# A nanobody against the molybdopterin synthase sulfur carrier subunit

The target was the molybdopterin synthase sulfur carrier subunit from Alphaproteobacteria.

Target sequence: MTKLLFFGRTRDAAGCGEMDCEIPAAIESVADLRAWIASRDPALGAVLAARDIRVAADQCICVNEGASIRGASEIAFMPPLSGG

Starting nanobody, numbered sequentially: QVQLQESGGGLVQAGGSLRLSCTTSGRTSSIDQLSWFRQAPGEEREFVGAINWGMRSIYYADSVKGRFTISRDNAKNTFYLQMNSLKTEDTAVYYCAATESGRVATKEEVFDYWGQGTQVTVSS

Folding the sequences together gives this model.
């Protein structure tokens, strides 16, 4: 199980701040994860696909969509922080 | 057609534990999410937690996170809510609910099927 964390408007879209998720083994990158979520929950996926939503795996910001998320214990979806 | 039946409610002292059960029957293969809700007197129904098959996920309301655990036994078609470290504010009628919508849902109006409810009373 991987903990998915949702902040700001992504929390509103998910209806919760976190969930324990069994991510399929075939999902390897940030891009794969966004696509998988969109295939399972299109409304949530649309919000997470916004270009200003950043992803962090185990507290490390993923610098591009090809970044690996395999082996992460938690993955956070974060809108830009207002004021820092 | 999905039928839901809650059981396991009762009276318990604050700090205690209780396990609720929800037995599902009928066309259960079409259910995408099973959820627990609760309603205290004079309040609206409040989301407690859920298991969602589409997202392969389990999640909880902030007020119960860390204290309540959701599990299920597929062989018995039973969905459980283990409630630990109970507080008097947990006193409510607890409902099991199901939806076929395929989406992560925390609002009661999304749920198609409801049980009759089971009373949980936490005394100080």
């Amino acid at each position: 199980m991987t903990k998915l964390l949702f902040f700001g408007r992504t929390r509103d879209a998910a209806g919760c701040g976190e969930m324990d998720c069994e991510i399929p083994a075939a999902i390897e990158s940030v891009a794969d994860l966004r696509a998988w979520i969109a295939s399972r929950d299109p409304a949530l996926g649309a919000v997470l696909a916004a270009r200003d939503i950043r992803v962090a795996a185990d507290q490390c910001i993923c610098v591009n969509e090809g970044a690996s998320i395999r082996g992460a214990s938690e993955i956070a979806f974060m809108p830009p922080l207002s004021g820092g | 057609q999905v039928q839901l039946q809650e059981s396991g409610g009762g009276l318990v002292q604050a700090g205690g534990s209780l396990r609720l059960s929800c037995t599902t029957s009928g066309r259960t293969s079409s259910i995408d999410q099973l959820s627990w809700f609760r309603q205290a007197p004079g309040e609206e129904r409040e989301f407690v937690g859920a298991i969602n098959w589409g997202m392969r996920s389990i999640y909880y309301a902030d007020s119960v996170k860390g204290r309540f655990t959701i599990s299920r036994d597929n062989a018995k078609n039973t969905f459980y809510l283990q409630m630990n470290s109970l507080k008097t504010e947990d006193t409510a009628v607890y409902y099991c609910a199901a939806t076929e919508s395929g989406r992560v849902a925390t609002k009661e109006e999304v749920f198609d099927y409801w049980g009759q409810g089971t009373q949980v009373t936490v005394s100080s």

All structures and binding outcomes here were computed, with no experimental measurements behind them.

## Met55Trp + Ile58Trp

Met55Trp + Ile58Trp ranked far worse than the starting nanobody, the first template. Met55 had rested against target Ile37, Arg40 and Asp41, while Ile58 paired backbones with target Asp20. The design had no reliable placement, perhaps because two indoles crowded the site.

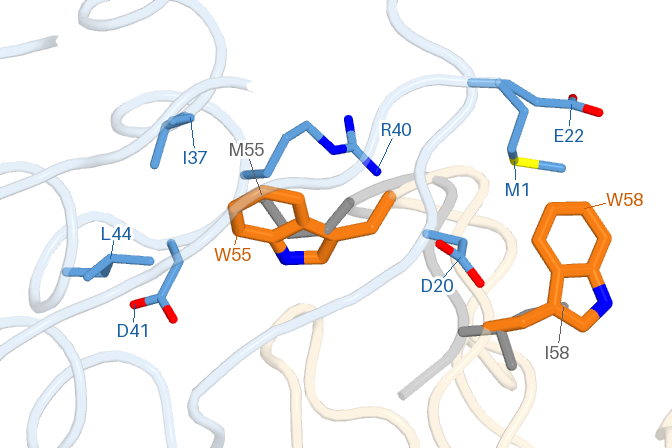
Met55Trp + Ile58Trp, old side chains gray and new orange, with target residues including Asp20, Ile37, Arg40 and Asp41 in blue. In every panel, a dashed line is a polar contact in that particular model; the text follows the consensus of the predictions, so the two can differ.

## Gly54Asn + Ser57Ala

Computed binding went up with Gly54Asn + Ser57Ala, and this design became the template. Gly54 had hydrogen-bonded through its backbone to target Arg40; Asn54 lay against that arginine and bonded to its backbone. Ala57 kept serine's contacts with target Met19 and Cys21, a nonpolar patch that plausibly suited a methyl group. Either edit could have helped.

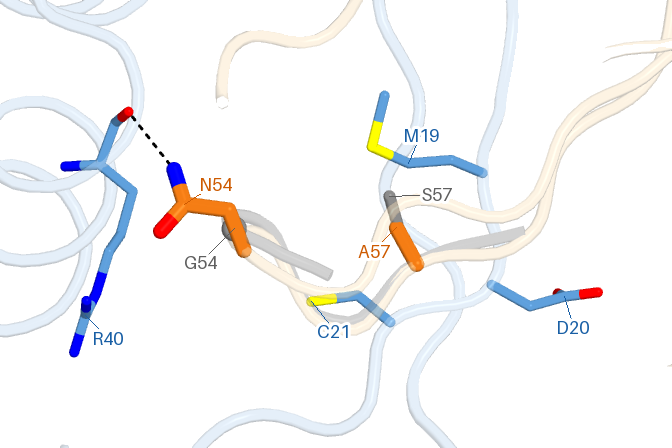
Gly54Asn + Ser57Ala beside target Met19, Asp20, Cys21 and Arg40.

## Asn54Glu + Thr106Ser

Asn54Glu + Thr106Ser was predicted to bind far worse. Asn54 had touched target Arg40, and Thr106 target Gly15. A glutamate near an arginine might look attractive, but no dependable complex emerged to show what had happened.

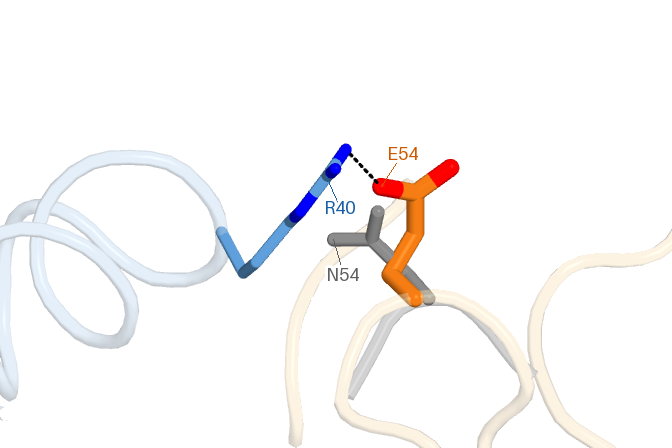
Asn54Glu beside target Arg40.

## Arg56Lys + Tyr59Trp

The Arg56Lys + Tyr59Trp design ranked worse. Lys56 still paired backbones with target Glu22, but lost arginine's salt bridge and additional hydrogen bond there, along with its packing against target Pro24 and Trp36. Trp59 kept tyrosine's contacts with target Cys16 and Met19. Positive charge alone apparently could not replace the flat guanidinium group.

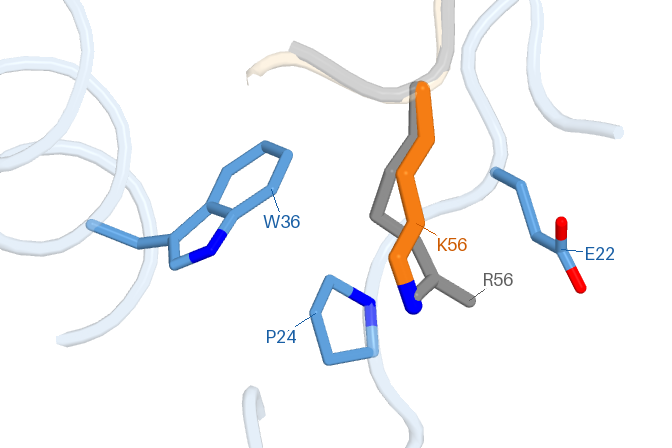
Arg56Lys with target Glu22, Pro24 and Trp36.

## Ile58Arg + Val104Tyr

With Ile58Arg + Val104Tyr, computed binding went down. Arg58 formed a salt bridge to target Glu22 while binder Arg56 lost its own, suggesting competition for one carboxylate. Tyr104 still touched target Met19 but lacked valine's backbone hydrogen bond to target Asp41. Binder Asn54 also stopped packing against target Arg40.

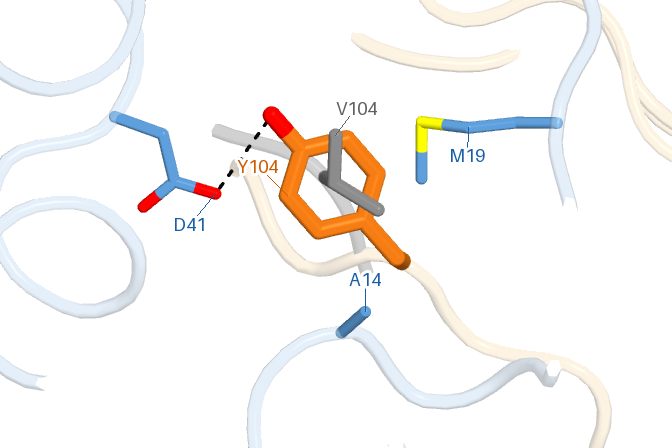
Val104Tyr near target Ala14, Met19 and Asp41.

## Arg56Ile + Ala57Pro

Arg56Ile + Ala57Pro ranked far worse and could not be placed with confidence. Isoleucine could not reproduce arginine's salt bridge to target Glu22. Proline, replacing the alanine against target Met19 and Cys21, may also have distorted the backbone pairing on either side.

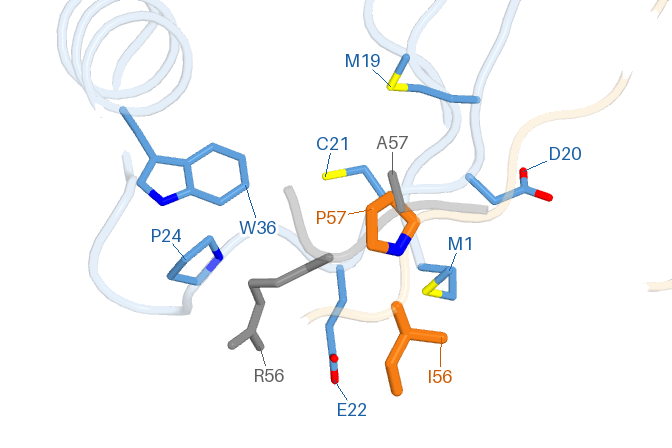
Arg56Ile + Ala57Pro laid onto the template's pose, near target Met19, Cys21, Glu22 and Trp36.

## Ile58Val + Gly102Asp

Predicted binding was worse for Ile58Val + Gly102Asp. Val58 preserved the backbone bond to target Asp20. Gly102 had grazed target Arg40, and Asp102 only brushed target Arg40, Asp41 and Pro42. These contacts did not explain the decline.

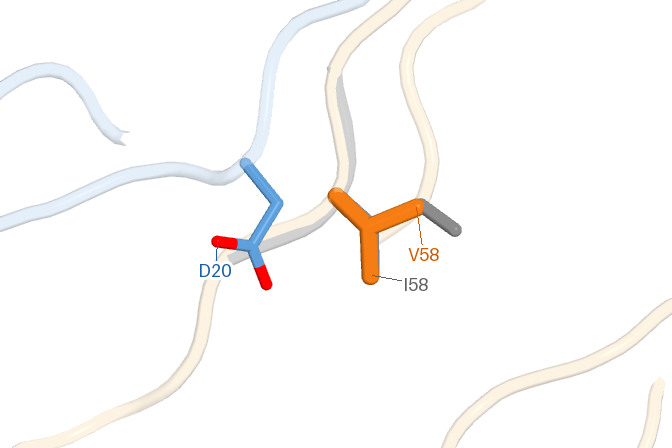
Ile58Val beside target Asp20.

## Arg56Ile + Val104His

Computed binding fell steeply with Arg56Ile + Val104His, and the complex was uncertain. Arg56 had engaged target Glu22, Pro24 and Trp36, and Val104 target Met19 and Asp41, so the edits probably disturbed both CDR2 and CDR3 contacts.

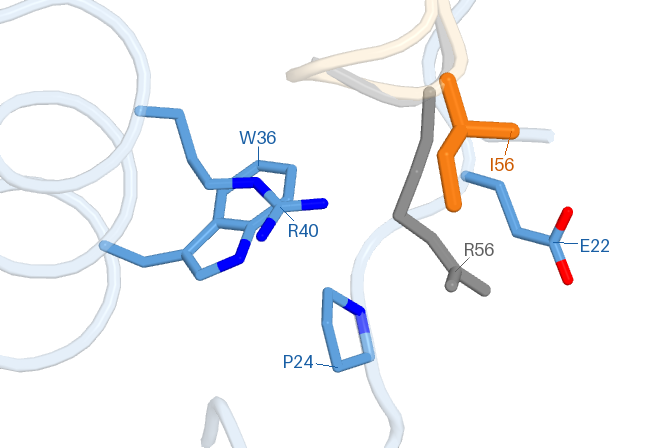
Arg56Ile with target Glu22, Pro24, Trp36 and Arg40.

## Asn54Val + Thr106Arg

Asn54Val + Thr106Arg ranked worse. Val54 stayed against target Arg40, hydrogen-bonding through its own backbone. Thr106 had sat against target Gly15, whereas Arg106 merely skimmed target Gly15 and Cys16. Binder Val104 lost target Met19 and Asp41, suggesting that the longer side chain displaced CDR3.

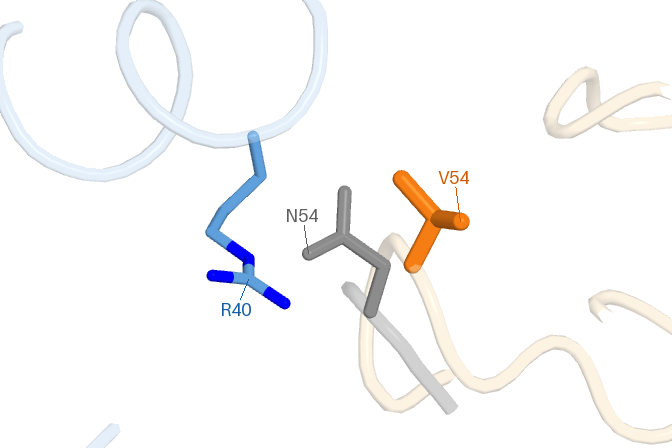
Asn54Val beside target Arg40.

## Met55Trp + Ile58Lys

The Met55Trp + Ile58Lys design was predicted to bind worse. Trp55 extended methionine's contacts with target Ile37 and Arg40 to target Met19, Trp36, Asp41 and Leu44, and Lys58 kept the backbone pairing. However, binder Arg56 lost target Trp36, binder Val104 its bond to target Asp41, and binder Thr106 target Gly15. The indole seemed to gain contacts at its neighbours' expense.

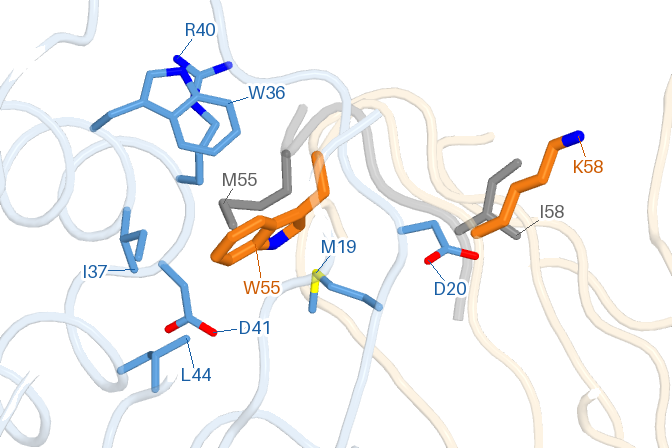
Met55Trp + Ile58Lys among target Met19, Asp20, Trp36, Ile37, Arg40, Asp41 and Leu44.

## Met55Tyr + Tyr59Met

Met55Tyr + Tyr59Met ranked far worse, with no trustworthy binding geometry. A rigid ring may have fitted poorly where Met55 met target Ile37 and Arg40, or Met59 may have covered target Cys16 and Met19 less well than tyrosine.

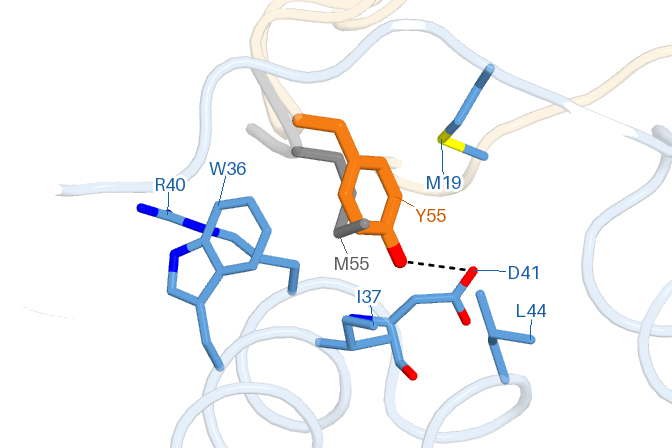
Met55Tyr with target residues including Trp36, Ile37 and Arg40.

## Asn54Trp + Ile58Asn

Asn54Trp + Ile58Asn lowered computed binding. Trp54 retained asparagine's interactions with target Arg40, and Asn58 the backbone bond to target Asp20. Binder Met55 lost contact with target Ile37, a possible cause that could not be assigned to either edit.

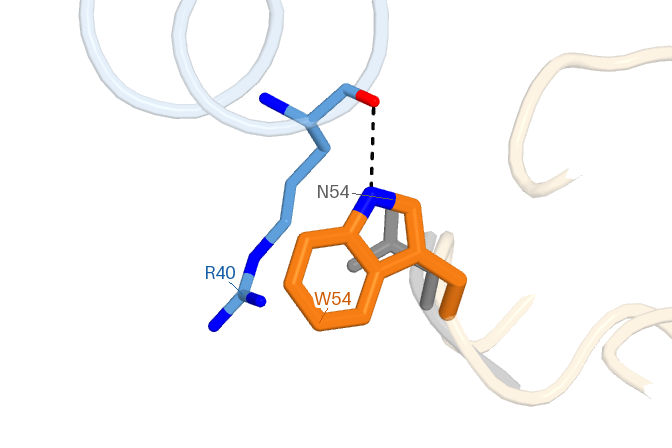
Asn54Trp beside target Arg40.

## Asn54Glu + Ala57Tyr

For Asn54Glu + Ala57Tyr, predicted binding was far worse and the placement unreliable. Tyrosine may have been too large for alanine's spot against target Met19 and Cys21. Yet Glu54, replacing the asparagine at target Arg40, had also featured in an earlier large drop.

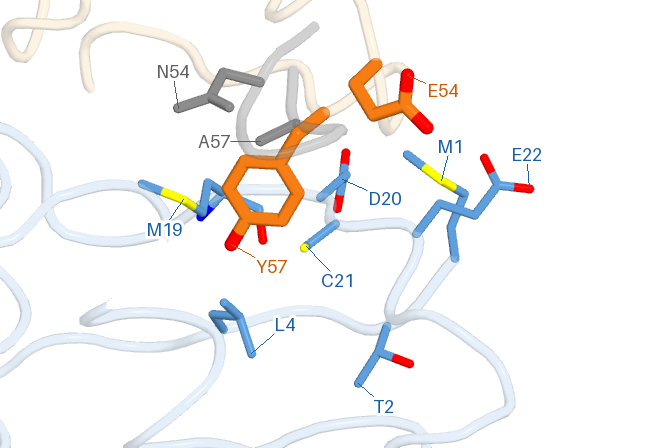
Asn54Glu + Ala57Tyr laid onto the template's pose, near target Leu4, Met19 and Cys21.

## Arg56His + Thr106Ser

Arg56His + Thr106Ser ranked far worse and gave no convincing complex. Histidine, shorter and mostly neutral, probably could not span target Glu22, Pro24 and Trp36 as arginine had. Serine also removed a methyl group from the residue facing target Gly15.

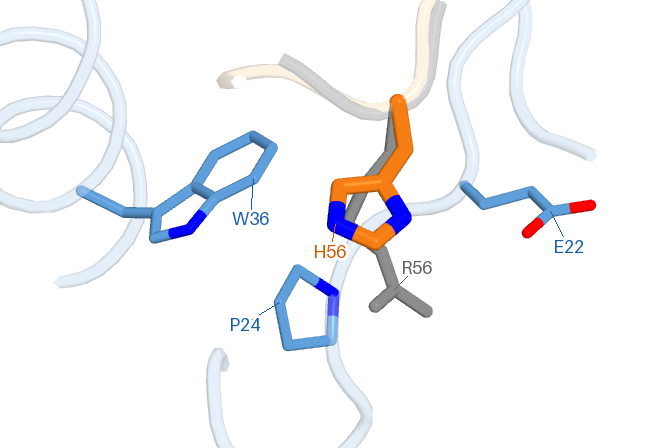
Arg56His with target Glu22, Pro24 and Trp36.

## Asn54Pro + Gly102Pro

Asn54Pro + Gly102Pro was predicted to bind better and became the template. Pro54 remained against target Arg40, now hydrogen-bonding through its own backbone. Pro102 only grazed target Arg40 and Asp41, but binder Val104 gained contact with target Ala14. The prolines may have favored a useful loop shape.

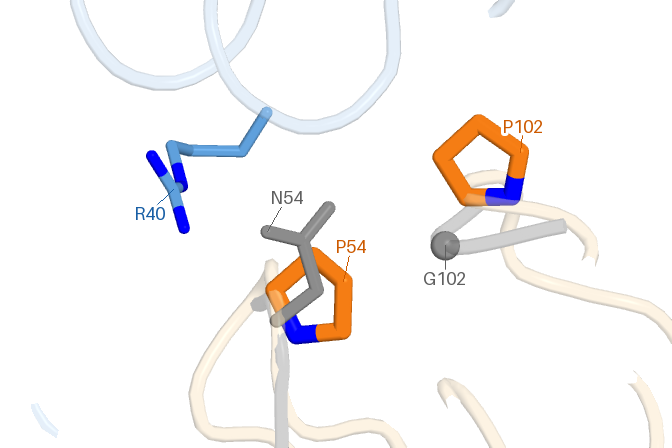
Asn54Pro + Gly102Pro with target Arg40.

## Asp32Asn + Pro54Gly

Computed binding went up sharply with Asp32Asn + Pro54Gly, making this the new template. Gly54 gave up proline's packing but kept the backbone bond to target Arg40, and binder Ala57 regained contact with target Cys21. Neither Asp32 nor Asn32, in CDR1, touched the target consistently. The contacts hardly explained so large a gain; backbone freedom or removal of a negative charge may have contributed.

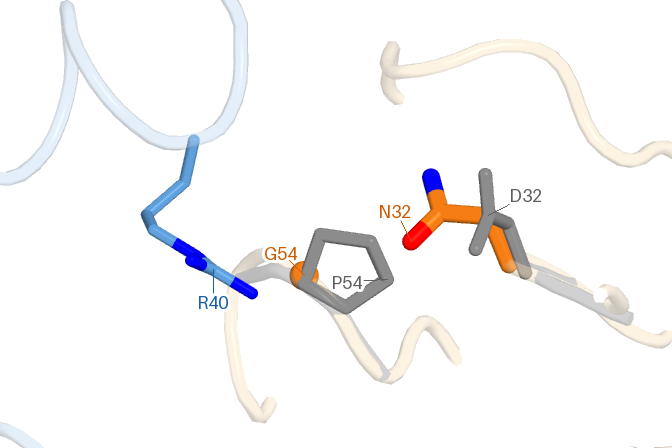
Asp32Asn + Pro54Gly with target Arg40.

## Met55Thr + Ile58Leu

Met55Thr + Ile58Leu ranked far worse, and its position on the target was unresolved. Threonine was probably too short to reach target Ile37 and Asp41 as methionine had. Leucine could in principle have kept the backbone bond to target Asp20, but its effect was not separable.

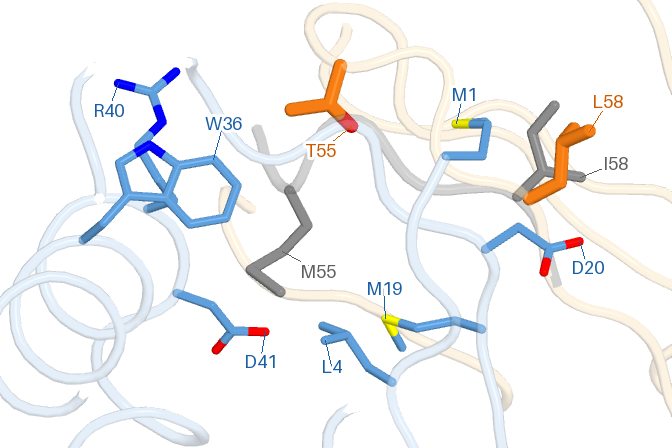
Met55Thr + Ile58Leu laid onto the template's pose, near target Asp20, Trp36, Arg40 and Asp41.

## Gly54Tyr + Tyr59Ile

Gly54Tyr + Tyr59Ile was predicted to bind far worse. Tyr54 leaned on target Arg40 without glycine's hydrogen bond, while Ile59 still met target Cys16 and Met19. Binder Met55 traded target Ile37 and Asp41 for Arg40, and binder Ala57 lost target Cys21, suggesting that CDR2 had shifted. New contacts from binder Ile58 to target Met1 and binder Arg103 to target Ala13 did not compensate.

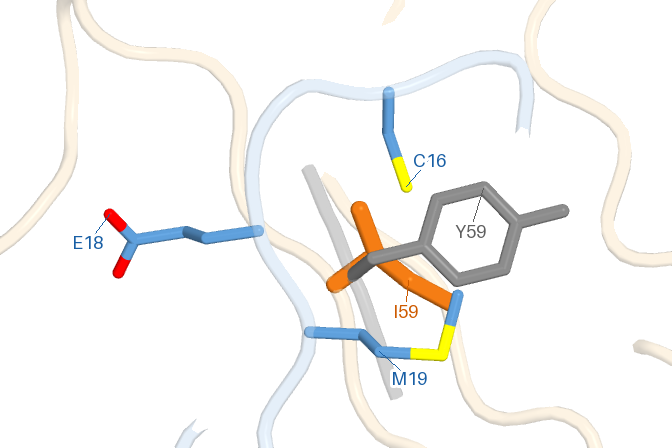
Tyr59Ile near target Cys16, Glu18 and Met19.

## Gly54Leu + Ile58Arg

Gly54Leu + Ile58Arg sent computed binding far down. Both positions kept their backbone bonds, and Leu54 added packing against target Arg40. Binder Asp62 lost its salt bridge to target Arg11, although that alone seemed too little to explain the drop.

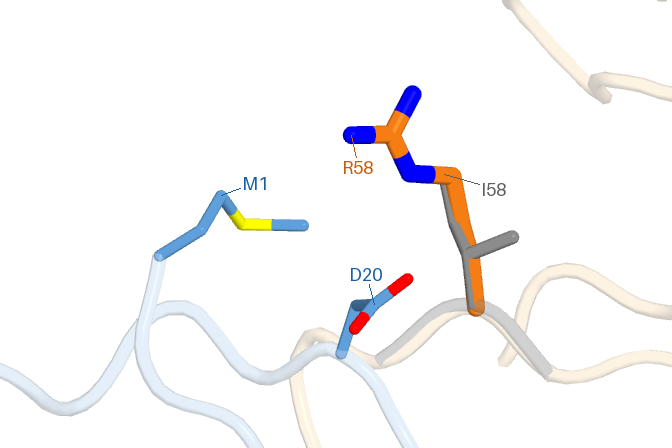
Ile58Arg beside target Met1 and Asp20.

## The final design and what the predictions favored

The best design carried Asp32Asn + Ser57Ala + Gly102Pro, with position 54 back at glycine. It ranked far better than the start and had a confidently predicted interface. Because edits came in pairs, none earned individual credit.

Final sequence: QVQLQESGGGLVQAGGSLRLSCTTSGRTSSINQLSWFRQAPGEEREFVGAINWGMRAIYYADSVKGRFTISRDNAKNTFYLQMNSLKTEDTAVYYCAATESPRVATKEEVFDYWGQGTQVTVSS

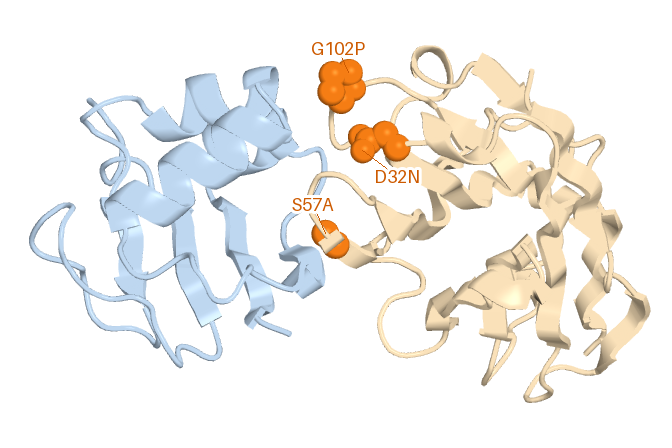
The final complex, target pale blue and binder pale orange, with side chains that differ from the start as orange spheres.

The predictions favored a CDR2 that paired its backbone with target Glu22 and Asp20 through binder positions 56 and 58. They preferred flexible methionine at 55 against the target helix, arginine at 56 for target Glu22, Pro24 and Trp36, a small side chain at 57, and tyrosine at 59 over target Cys16 and Met19. Glycine sufficed at 54, though asparagine and proline also appeared in improved designs. Every design replacing binder Ile58 ranked worse, even when the backbone bond survived.

Around this core, the favored binder had compact Val104 against target Ala14 and Met19, Thr106 against target Gly15, and framework salt bridges from Asp62 and Lys65 to target Arg11 and Glu18.

Within the limits of paired edits, the predictions argued against replacing binder Arg56, putting glutamate or large hydrophobic residues at 54, or adding bulk at 55, 57, 104 or 106. Extra contacts often came with the loss of existing ones and with lower computed binding.